Engineer: The target is a phage tail terminator-like protein from unclassified Caulobacter.

Target sequence: MSGTPEVAIMTALQAQLRTVDADMYDNRTARENVDFAAPAPTIAYQELTYAWATPGNVEKGASTFLQTGYLQILLRYPGGAGAGAALIRARAIRSAFRCPSSFTADGITTNISQTPQILAGYPDADGRYVVPVRVFFNAQLPN

Starting minibinder: DERRRLEDEFIELFDEFDDLIDSKGVDPNSPYAKAMRAIARQYEDYAESGGSIADLRELIAEIRRLRRQLQ

Predicted structure:
Amino acid sequence: MSGTPEVAIMTALQAQLRTVDADMYDNRTARENVDFAAPAPTIAYQELTYAWATPGNVEKGASTFLQTGYLQILLRYPGGAGAGAALIRARAIRSAFRCPSSFTADGITTNISQTPQILAGYPDADGRYVVPVRVFFNAQLPN
Amino acid sequence: DERRRLEDEFIELFDEFDDLIDSKGVDPNSPYAKAMRAIARQYEDYAESGGSIADLRELIAEIRRLRRQLQ
């Protein structure tokens, strides 16, 4: 395996996320530790973060371990325009990551471990309407 | 307000279509799942551009057609 196994998880999930809306993914997505300028207030964007759980060792001497966690997608939509567009996008993401499903990159299969969670929307400091979506995953990774 | 009513109708139909896809165990990359995503993008284009009621009616008709095909 030539890359870090965690990157394989990210590659698989983000390839699937791109299928929801390539333009949003390519042009309007803020990523951890990557320079990003929010677009005009009338233009929606999304922000990606990962939460990695402590690995579970289920077998003594195992050559692999189970990595769990979630991908959080913050859908940041224009304020004052109602909730509809953000919730439609949230539903499309949930459908793209329905449980059960799996996605493979670099020989690592990432499983969707539960129905993605759509959290309550709220206003951010810039007045946008934010809907968080959490995509829960696991993958068996080599030690 | 006809626009508002149609938007509420679209959102309800979209939720029902999502529920139908889920209940059928449709692969997340099947033609129906991809059609759902395309409709979501078209609705966003409508909402962002201040699109016409005619555009919204076309989206409603399309999602009803897809729902019928999948049932």

Analyst: All structures and binding outcomes here are predictions from modeled interfaces, not measurements.

Engineer: What happens when the binder takes Phe10 to Leu, Phe14 to Glu, Pro28 to Glu and Arg41 to Asn?

Analyst: Predicted binding is far weaker, with no reliable placement on the target. Both phenylalanines in helix 1 originally cover target Ile88, and loop residue Pro28 lies against target Ala96, Arg98, Ser101 and Phe103. Putting charges on these largely nonpolar patches may be costly.

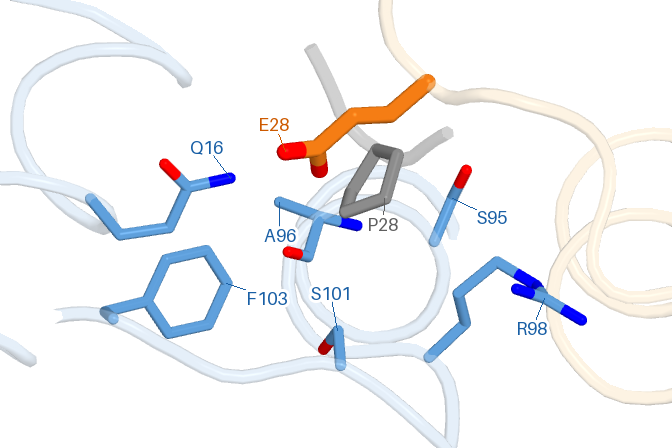
Pro28 to Glu, overlaid on the earlier pose near target Ala96 and Phe103, with the old side chain gray, the new orange and target residues blue. The close-ups each come from a single predicted structure, whose polar contacts are dashed; only those that persist from model to model count as bonds in the text.

Engineer: And Asp15 to Glu with Gly25 to Tyr?

Analyst: This mutant ranks better and becomes the running best. Glu15 still rests against target Arg91, though without the aspartate's salt bridge, and Tyr25 only grazes target Arg98. Binder Ile11 and Asp18 gain contact with target Gly84 and Arg91 respectively, so helix 1 may sit more snugly.

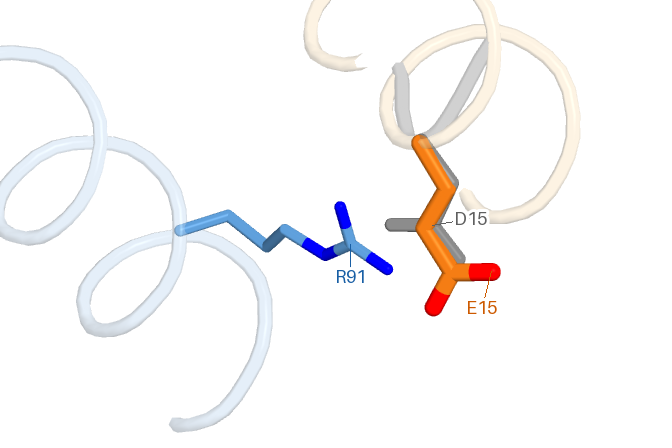
Asp15 to Glu beside target Arg91.

Engineer: From there, what about Phe10 to Arg, Asn29 to Asp, Arg41 to Gln and Glu44 to Gln?

Analyst: These swaps are expected to reduce affinity sharply, and the docking becomes uncertain. Arg10 brings charge to the residue that covers target Ile88, while Gln44 cannot keep the glutamate's salt bridges to target Arg28 and Arg89. Either could contribute.

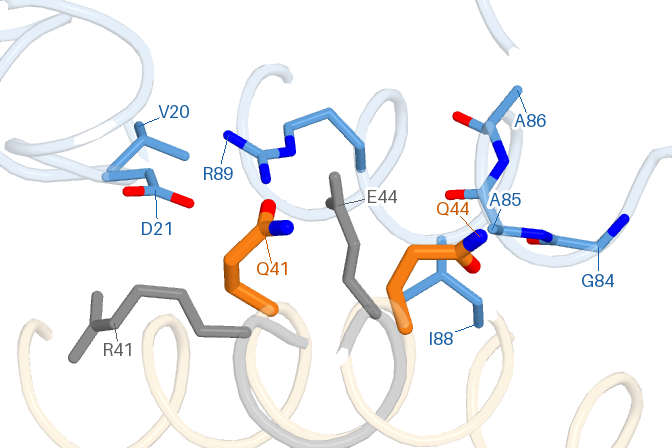
Glu44 to Gln and Arg41 to Gln, overlaid on the earlier pose near target Asp21 and Arg89.

Engineer: Suppose helix 2 takes Ala40 to Thr, Arg41 to His, Tyr43 to Asp and Glu44 to Ala?

Analyst: It ranks far worse, without a dependable bound arrangement. Tyr43 normally leans on target Ala85 and Ile88, a greasy surface that probably suits aspartate poorly. Ala44 also gives up the glutamate's polar bonds.

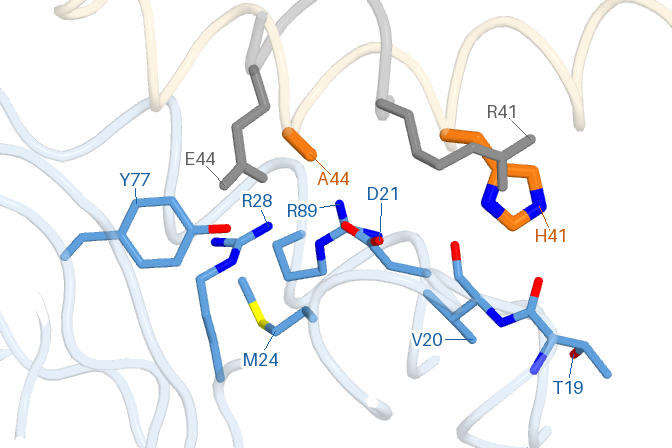
Glu44 to Ala and Arg41 to His near target Asp21, Arg28, Tyr77 and Arg89.

Engineer: How about Asp18 to Ser, Arg37 to Met, Arg41 to Asn and Glu48 to Asn?

Analyst: The set is predicted to be neutral, so the running best stays. Ser18 loses the salt bridges to target Arg91 and Arg94. However, Met37 adds contact with target Ala92, and Asn41 keeps the hydrogen bond to target Val20's backbone while adding another to target Arg89. Gains and losses may cancel.

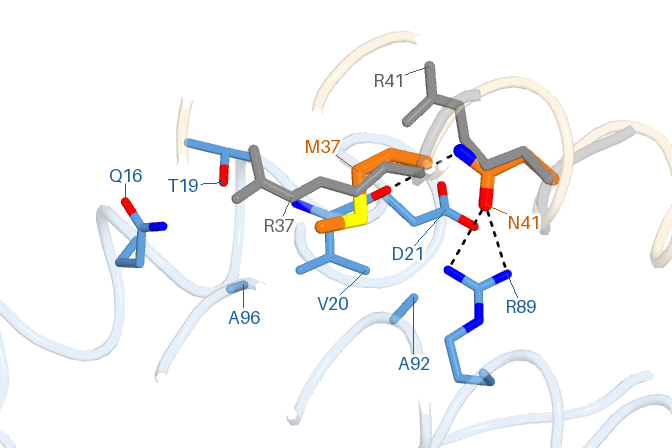
Arg37 to Met and Arg41 to Asn near target Val20, Arg89 and Ala92.

Engineer: What do Pro28 to Asn, Arg41 to Leu and Glu44 to Leu do?

Analyst: They are expected to enhance affinity, and all carry forward. Asn28 trades contact with target Ser101 and Phe103 for a hydrogen bond to target Ala96's backbone. Leu41 loses the bond to target Val20 but still touches target Asp21. Leu44 gives up salt bridges to nestle against target Ala85, Ile88 and Arg89. Nonpolar contact, plus removing an acid near target Asp21, plausibly helps, though no swap is isolated.

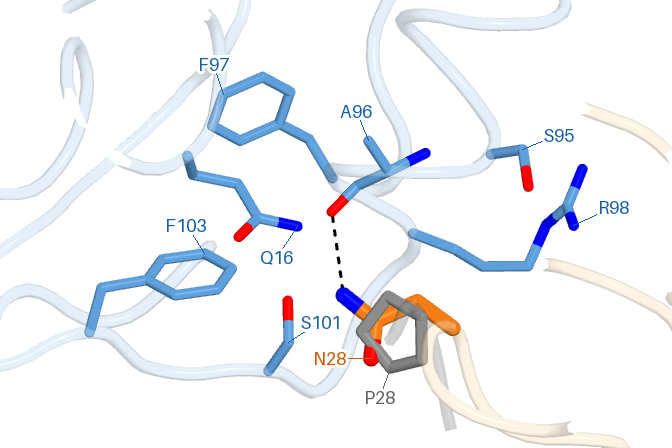
Pro28 to Asn near target Ala96, Ser101 and Phe103.

Engineer: On that design, what of Phe10 to Tyr, Glu15 to Lys, Asp19 to Leu and Leu41 to Met?

Analyst: The mutant is predicted to be strongly deleterious, and its position on the target is unresolved. Glu15 touches target Arg91 and Asp19 pairs with it. Swapping in a positive charge and a leucine probably spoils that electrostatic match.

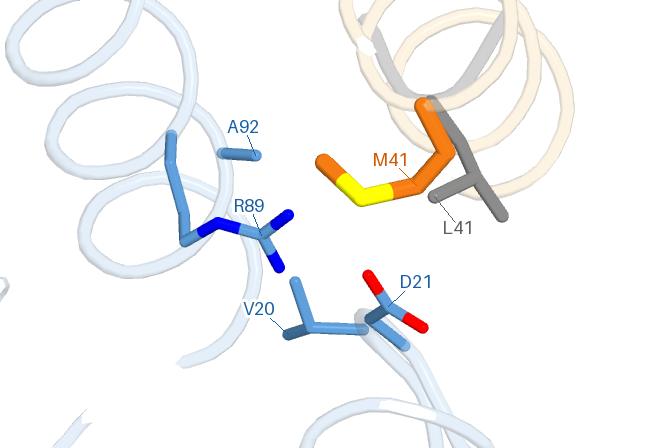
Leu41 to Met near target Val20 and Asp21.

Engineer: And Asp19 to Asn, Asn28 to His, Leu41 to Arg and Asp55 to Glu?

Analyst: Predicted binding is about the same, and none is kept. Asn19 holds target Arg91 by a hydrogen bond instead of a salt bridge. His28 leaves target Ala96 for target Ser101 and Phe103, Arg41 still meets target Asp21, and Glu55 stays off the interface. These look like comparable alternatives.

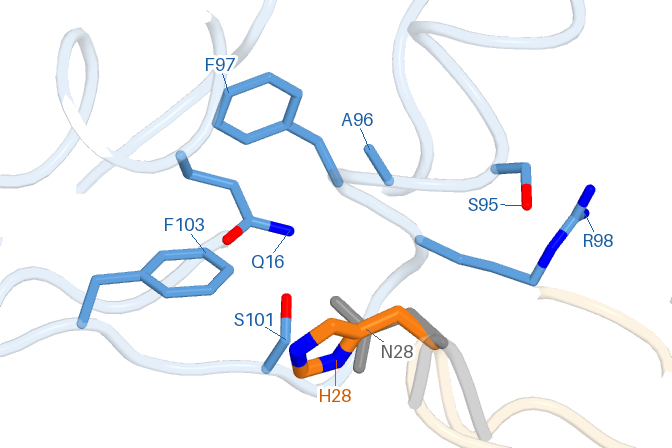
Asn28 to His near target Ala96, Ser101 and Phe103.

Engineer: What comes of Phe10 to Met, Ala40 to Thr and Leu44 to Phe?

Analyst: Affinity is expected to drop steeply, with no trustworthy complex to inspect. Ala40 sits just off target Ile88 and Ala92, with Leu44 fitted nearby, so larger side chains may crowd the helix. Met10 also removes a ring from target Ile88.

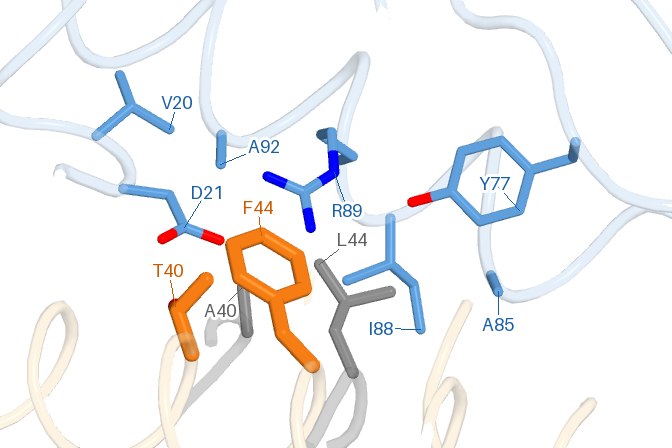
Leu44 to Phe and Ala40 to Thr near target Ile88, Arg89 and Ala92.

Engineer: What about Ile11 to Val, Phe14 to Ala, Met36 to Phe and Ile63 to Val?

Analyst: The combination is predicted to be beneficial and is the new running best. Val11 keeps contact with target Gly84 and Ile88, while Ala14 largely withdraws from target Ile88 and Arg91. Phe36 presses against target Arg91 and Ser95, which methionine only brushed, so one ring may compensate for the other. Binder Asp19 gains a salt bridge to target Arg94, and Val63 is away from the interface.

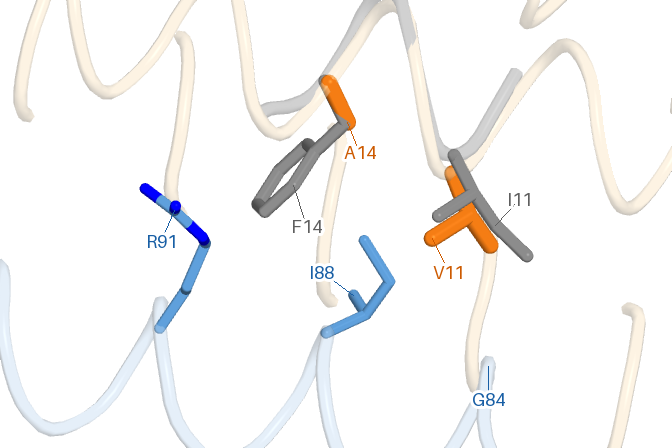
Ile11 to Val and Phe14 to Ala near target Gly84, Ile88 and Arg91.

Engineer: Building on that, Val26 to Tyr, Arg37 to Tyr and Leu44 to Val?

Analyst: That ranks much worse. Tyr26 loses valine's contact with target Pro100, Tyr37 lacks arginine's hydrogen bonds to target Ser95, and the shorter Val44 no longer reaches target Ala85. Binder Asp22 also loses its salt bridge to target Arg98. New contacts, including Tyr37 with target Ala92, apparently cannot compensate.

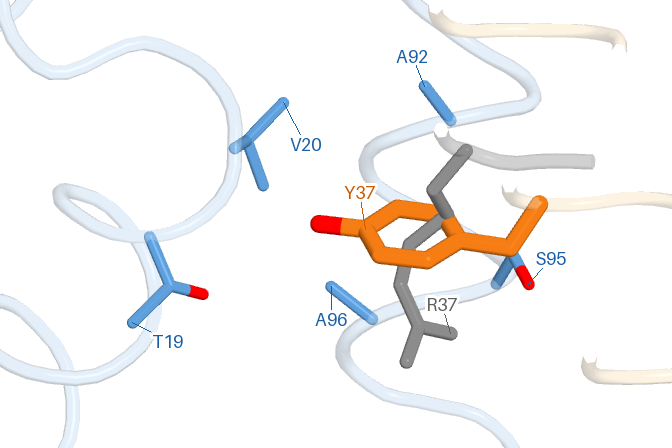
Arg37 to Tyr near target Ala92, Ser95 and Ala96.

Engineer: And in helix 3, Leu56 to Phe with Gln69 to Glu?

Analyst: Predicted binding is much weaker. Neither position has lasting contact with the target, before or after, and the small shifts elsewhere don't explain the drop.

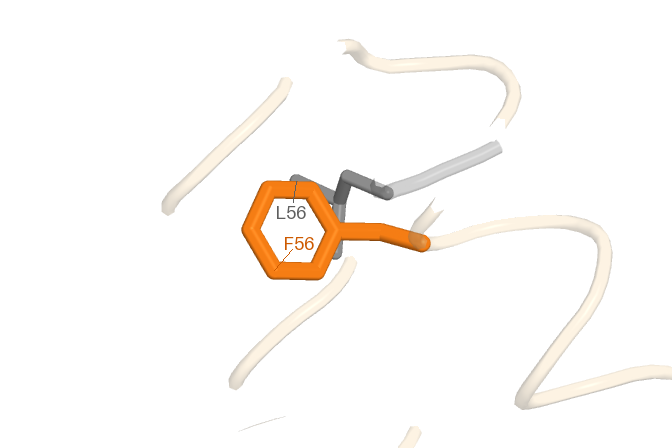
Leu56 to Phe, with no target residue close enough to draw.

Engineer: How do Leu13 to Val, Glu58 to Arg and Arg67 to Ile fare?

Analyst: They rank about level with the running best, which stays. All lie off the interface. Binder Asp19 loses its salt bridges while binder Asp22 gains one to target Arg94, suggesting that the acids can share this job.

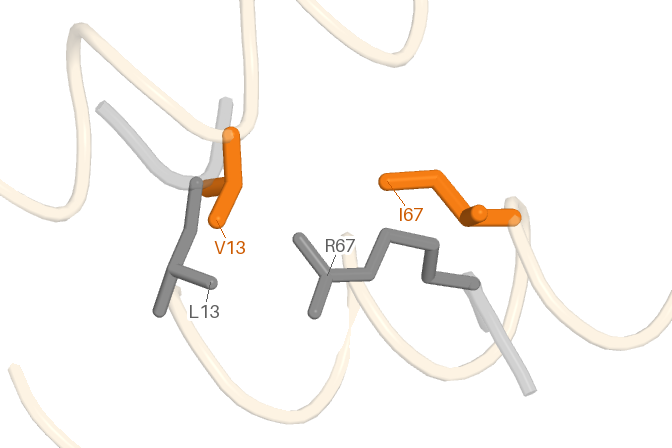
Leu13 to Val and Arg67 to Ile, with no target residue nearby.

Engineer: What about Ala33 to Glu, Phe36 to Met, Leu44 to Met and Glu48 to Lys?

Analyst: These are predicted to be highly deleterious, leaving the binding mode unclear. Glu48 pairs with target Arg28, which would likely repel lysine. The swaps also remove the ring against target Arg91 and Ser95 and reshape the contact at target Ile88.

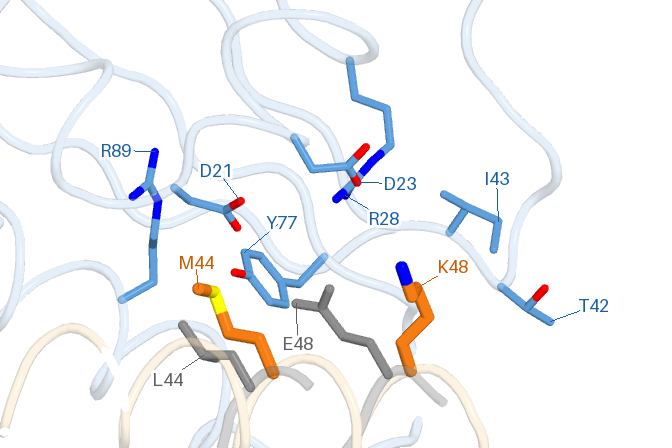
Leu44 to Met and Glu48 to Lys near target Arg28 and Arg89.

Engineer: And Asp18 to Gln, Asp19 to Glu and Tyr43 to Phe?

Analyst: The mutant ranks far worse and has no convincing docked structure. Asp18 bridges target Arg91, Arg94 and Arg98, which uncharged glutamine cannot do. Yet serine was tolerated there in an earlier combination, so the longer Glu19 or the missing Tyr43 hydroxyl may matter too.

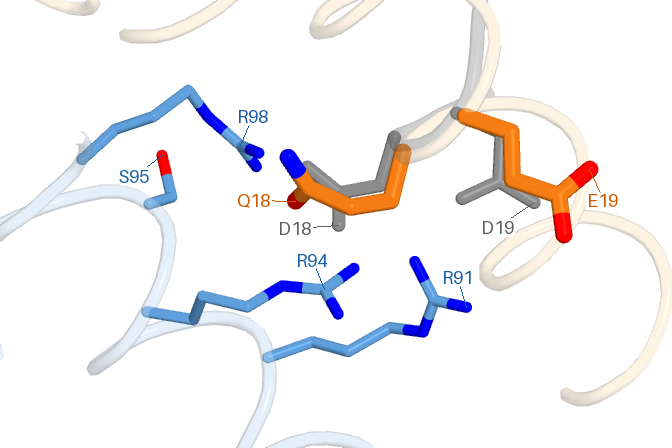
Asp18 to Gln and Asp19 to Glu, overlaid on the earlier pose near target Arg91, Arg94 and Arg98.

Engineer: What follows from Val11 to Leu, Asn28 to Ala, Leu41 to Gln and Glu48 to Ile?

Analyst: Expect a large reduction in affinity, with the placement again in doubt. Ala28 has no side chain able to hydrogen-bond to target Ala96, and Ile48 cannot form the salt bridge to target Arg28. Their combined loss is a possible cause.

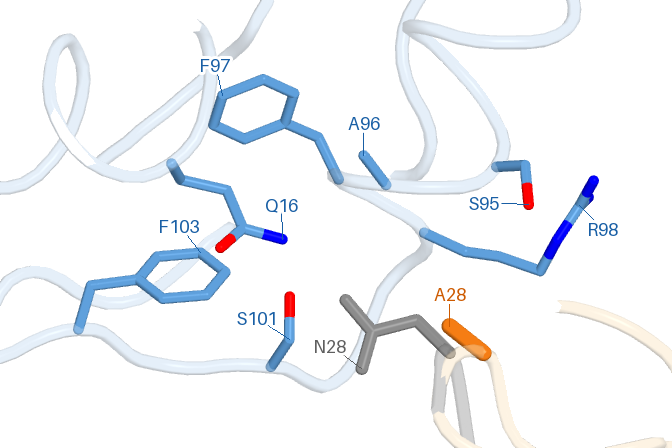
Asn28 to Ala, overlaid on the earlier pose near target Ala96.

Engineer: How about Arg4 to Ala, Glu12 to Arg and Leu13 to Val?

Analyst: Predicted affinity is essentially unchanged, and they are not adopted. These helix 1 positions don't engage the target. Binder Arg37 gains contact with target Ala92, while binder Val26 slips off target Pro100.

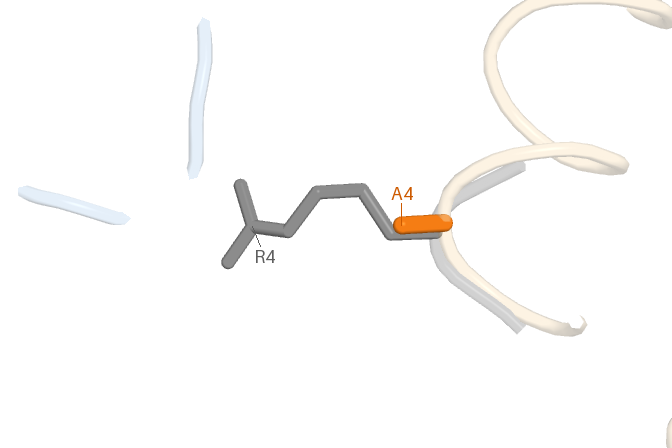
Arg4 to Ala, with no target residue in range.

Engineer: And Glu7 to Lys, Tyr25 to Gly and Leu56 to Phe?

Analyst: Binding is predicted to be far weaker. None steadily touches the target, but binder Val26 loses target Pro100 and binder Glu48 loses target Arg28. Both mutants containing Phe56 fare badly, hinting at a disturbed binder fold, though that swap never appears alone.

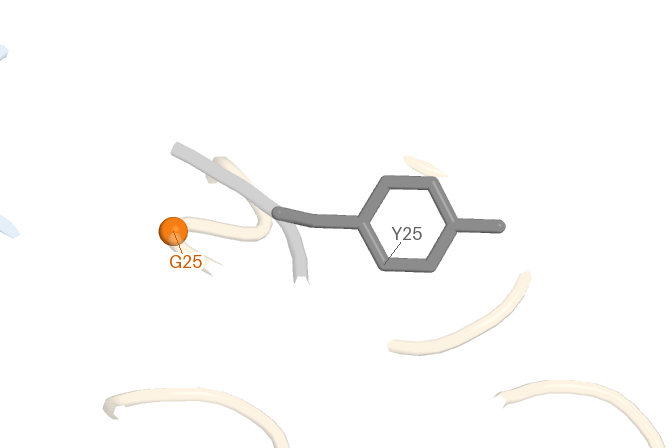
Tyr25 to Gly, with no target residue close enough to show.

Engineer: Which design is best overall?

Analyst: The one combining Ile11 to Val, Phe14 to Ala, Asp15 to Glu, Gly25 to Tyr, Pro28 to Asn, Met36 to Phe, Arg41 to Leu, Glu44 to Leu and Ile63 to Val. It ranks far better than the start, with a confidently predicted interface.

Final sequence: DERRRLEDEFVELAEEFDDLIDSKYVDNNSPYAKAFRAIALQYLDYAESGGSIADLRELIAEVRRLRRQLQ

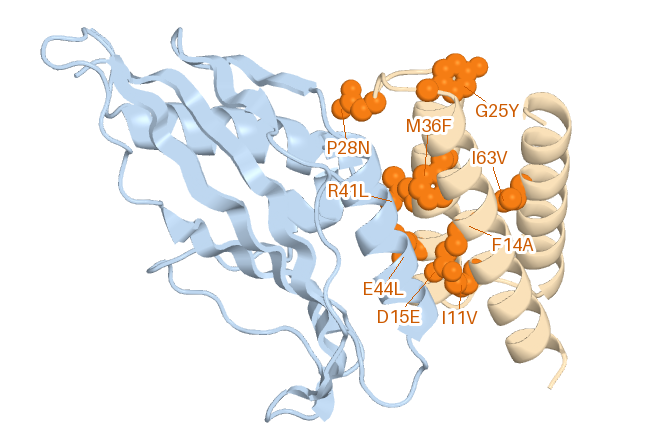
The final complex, with the target pale blue, the binder pale orange and side chains differing from the start as orange spheres.

Engineer: So what does this target want from a binder?

Analyst: The predictions favor nonpolar cover around target Ile88, from binder Phe10, Val11, Tyr43 and Leu44, and a ring at binder position 36 against target Arg91 and Ser95. They favor acids at binder positions 15, 18, 19 and 22 facing target Arg91, Arg94 and Arg98, and at 48 facing target Arg28. Binder Asn28 and Arg37 supply hydrogen bonds to target Ala96 and Ser95, while binder Val26 and Leu41 add contact with target Pro100 and Asp21.

They disfavor charge over the nonpolar patch, lysine opposite the target's arginines, and extra bulk at binder positions 40 and 56. Every mutant replacing binder Phe10, or Leu44 once installed, also ranks far worse. Since swaps always come in groups, these preferences are inferences.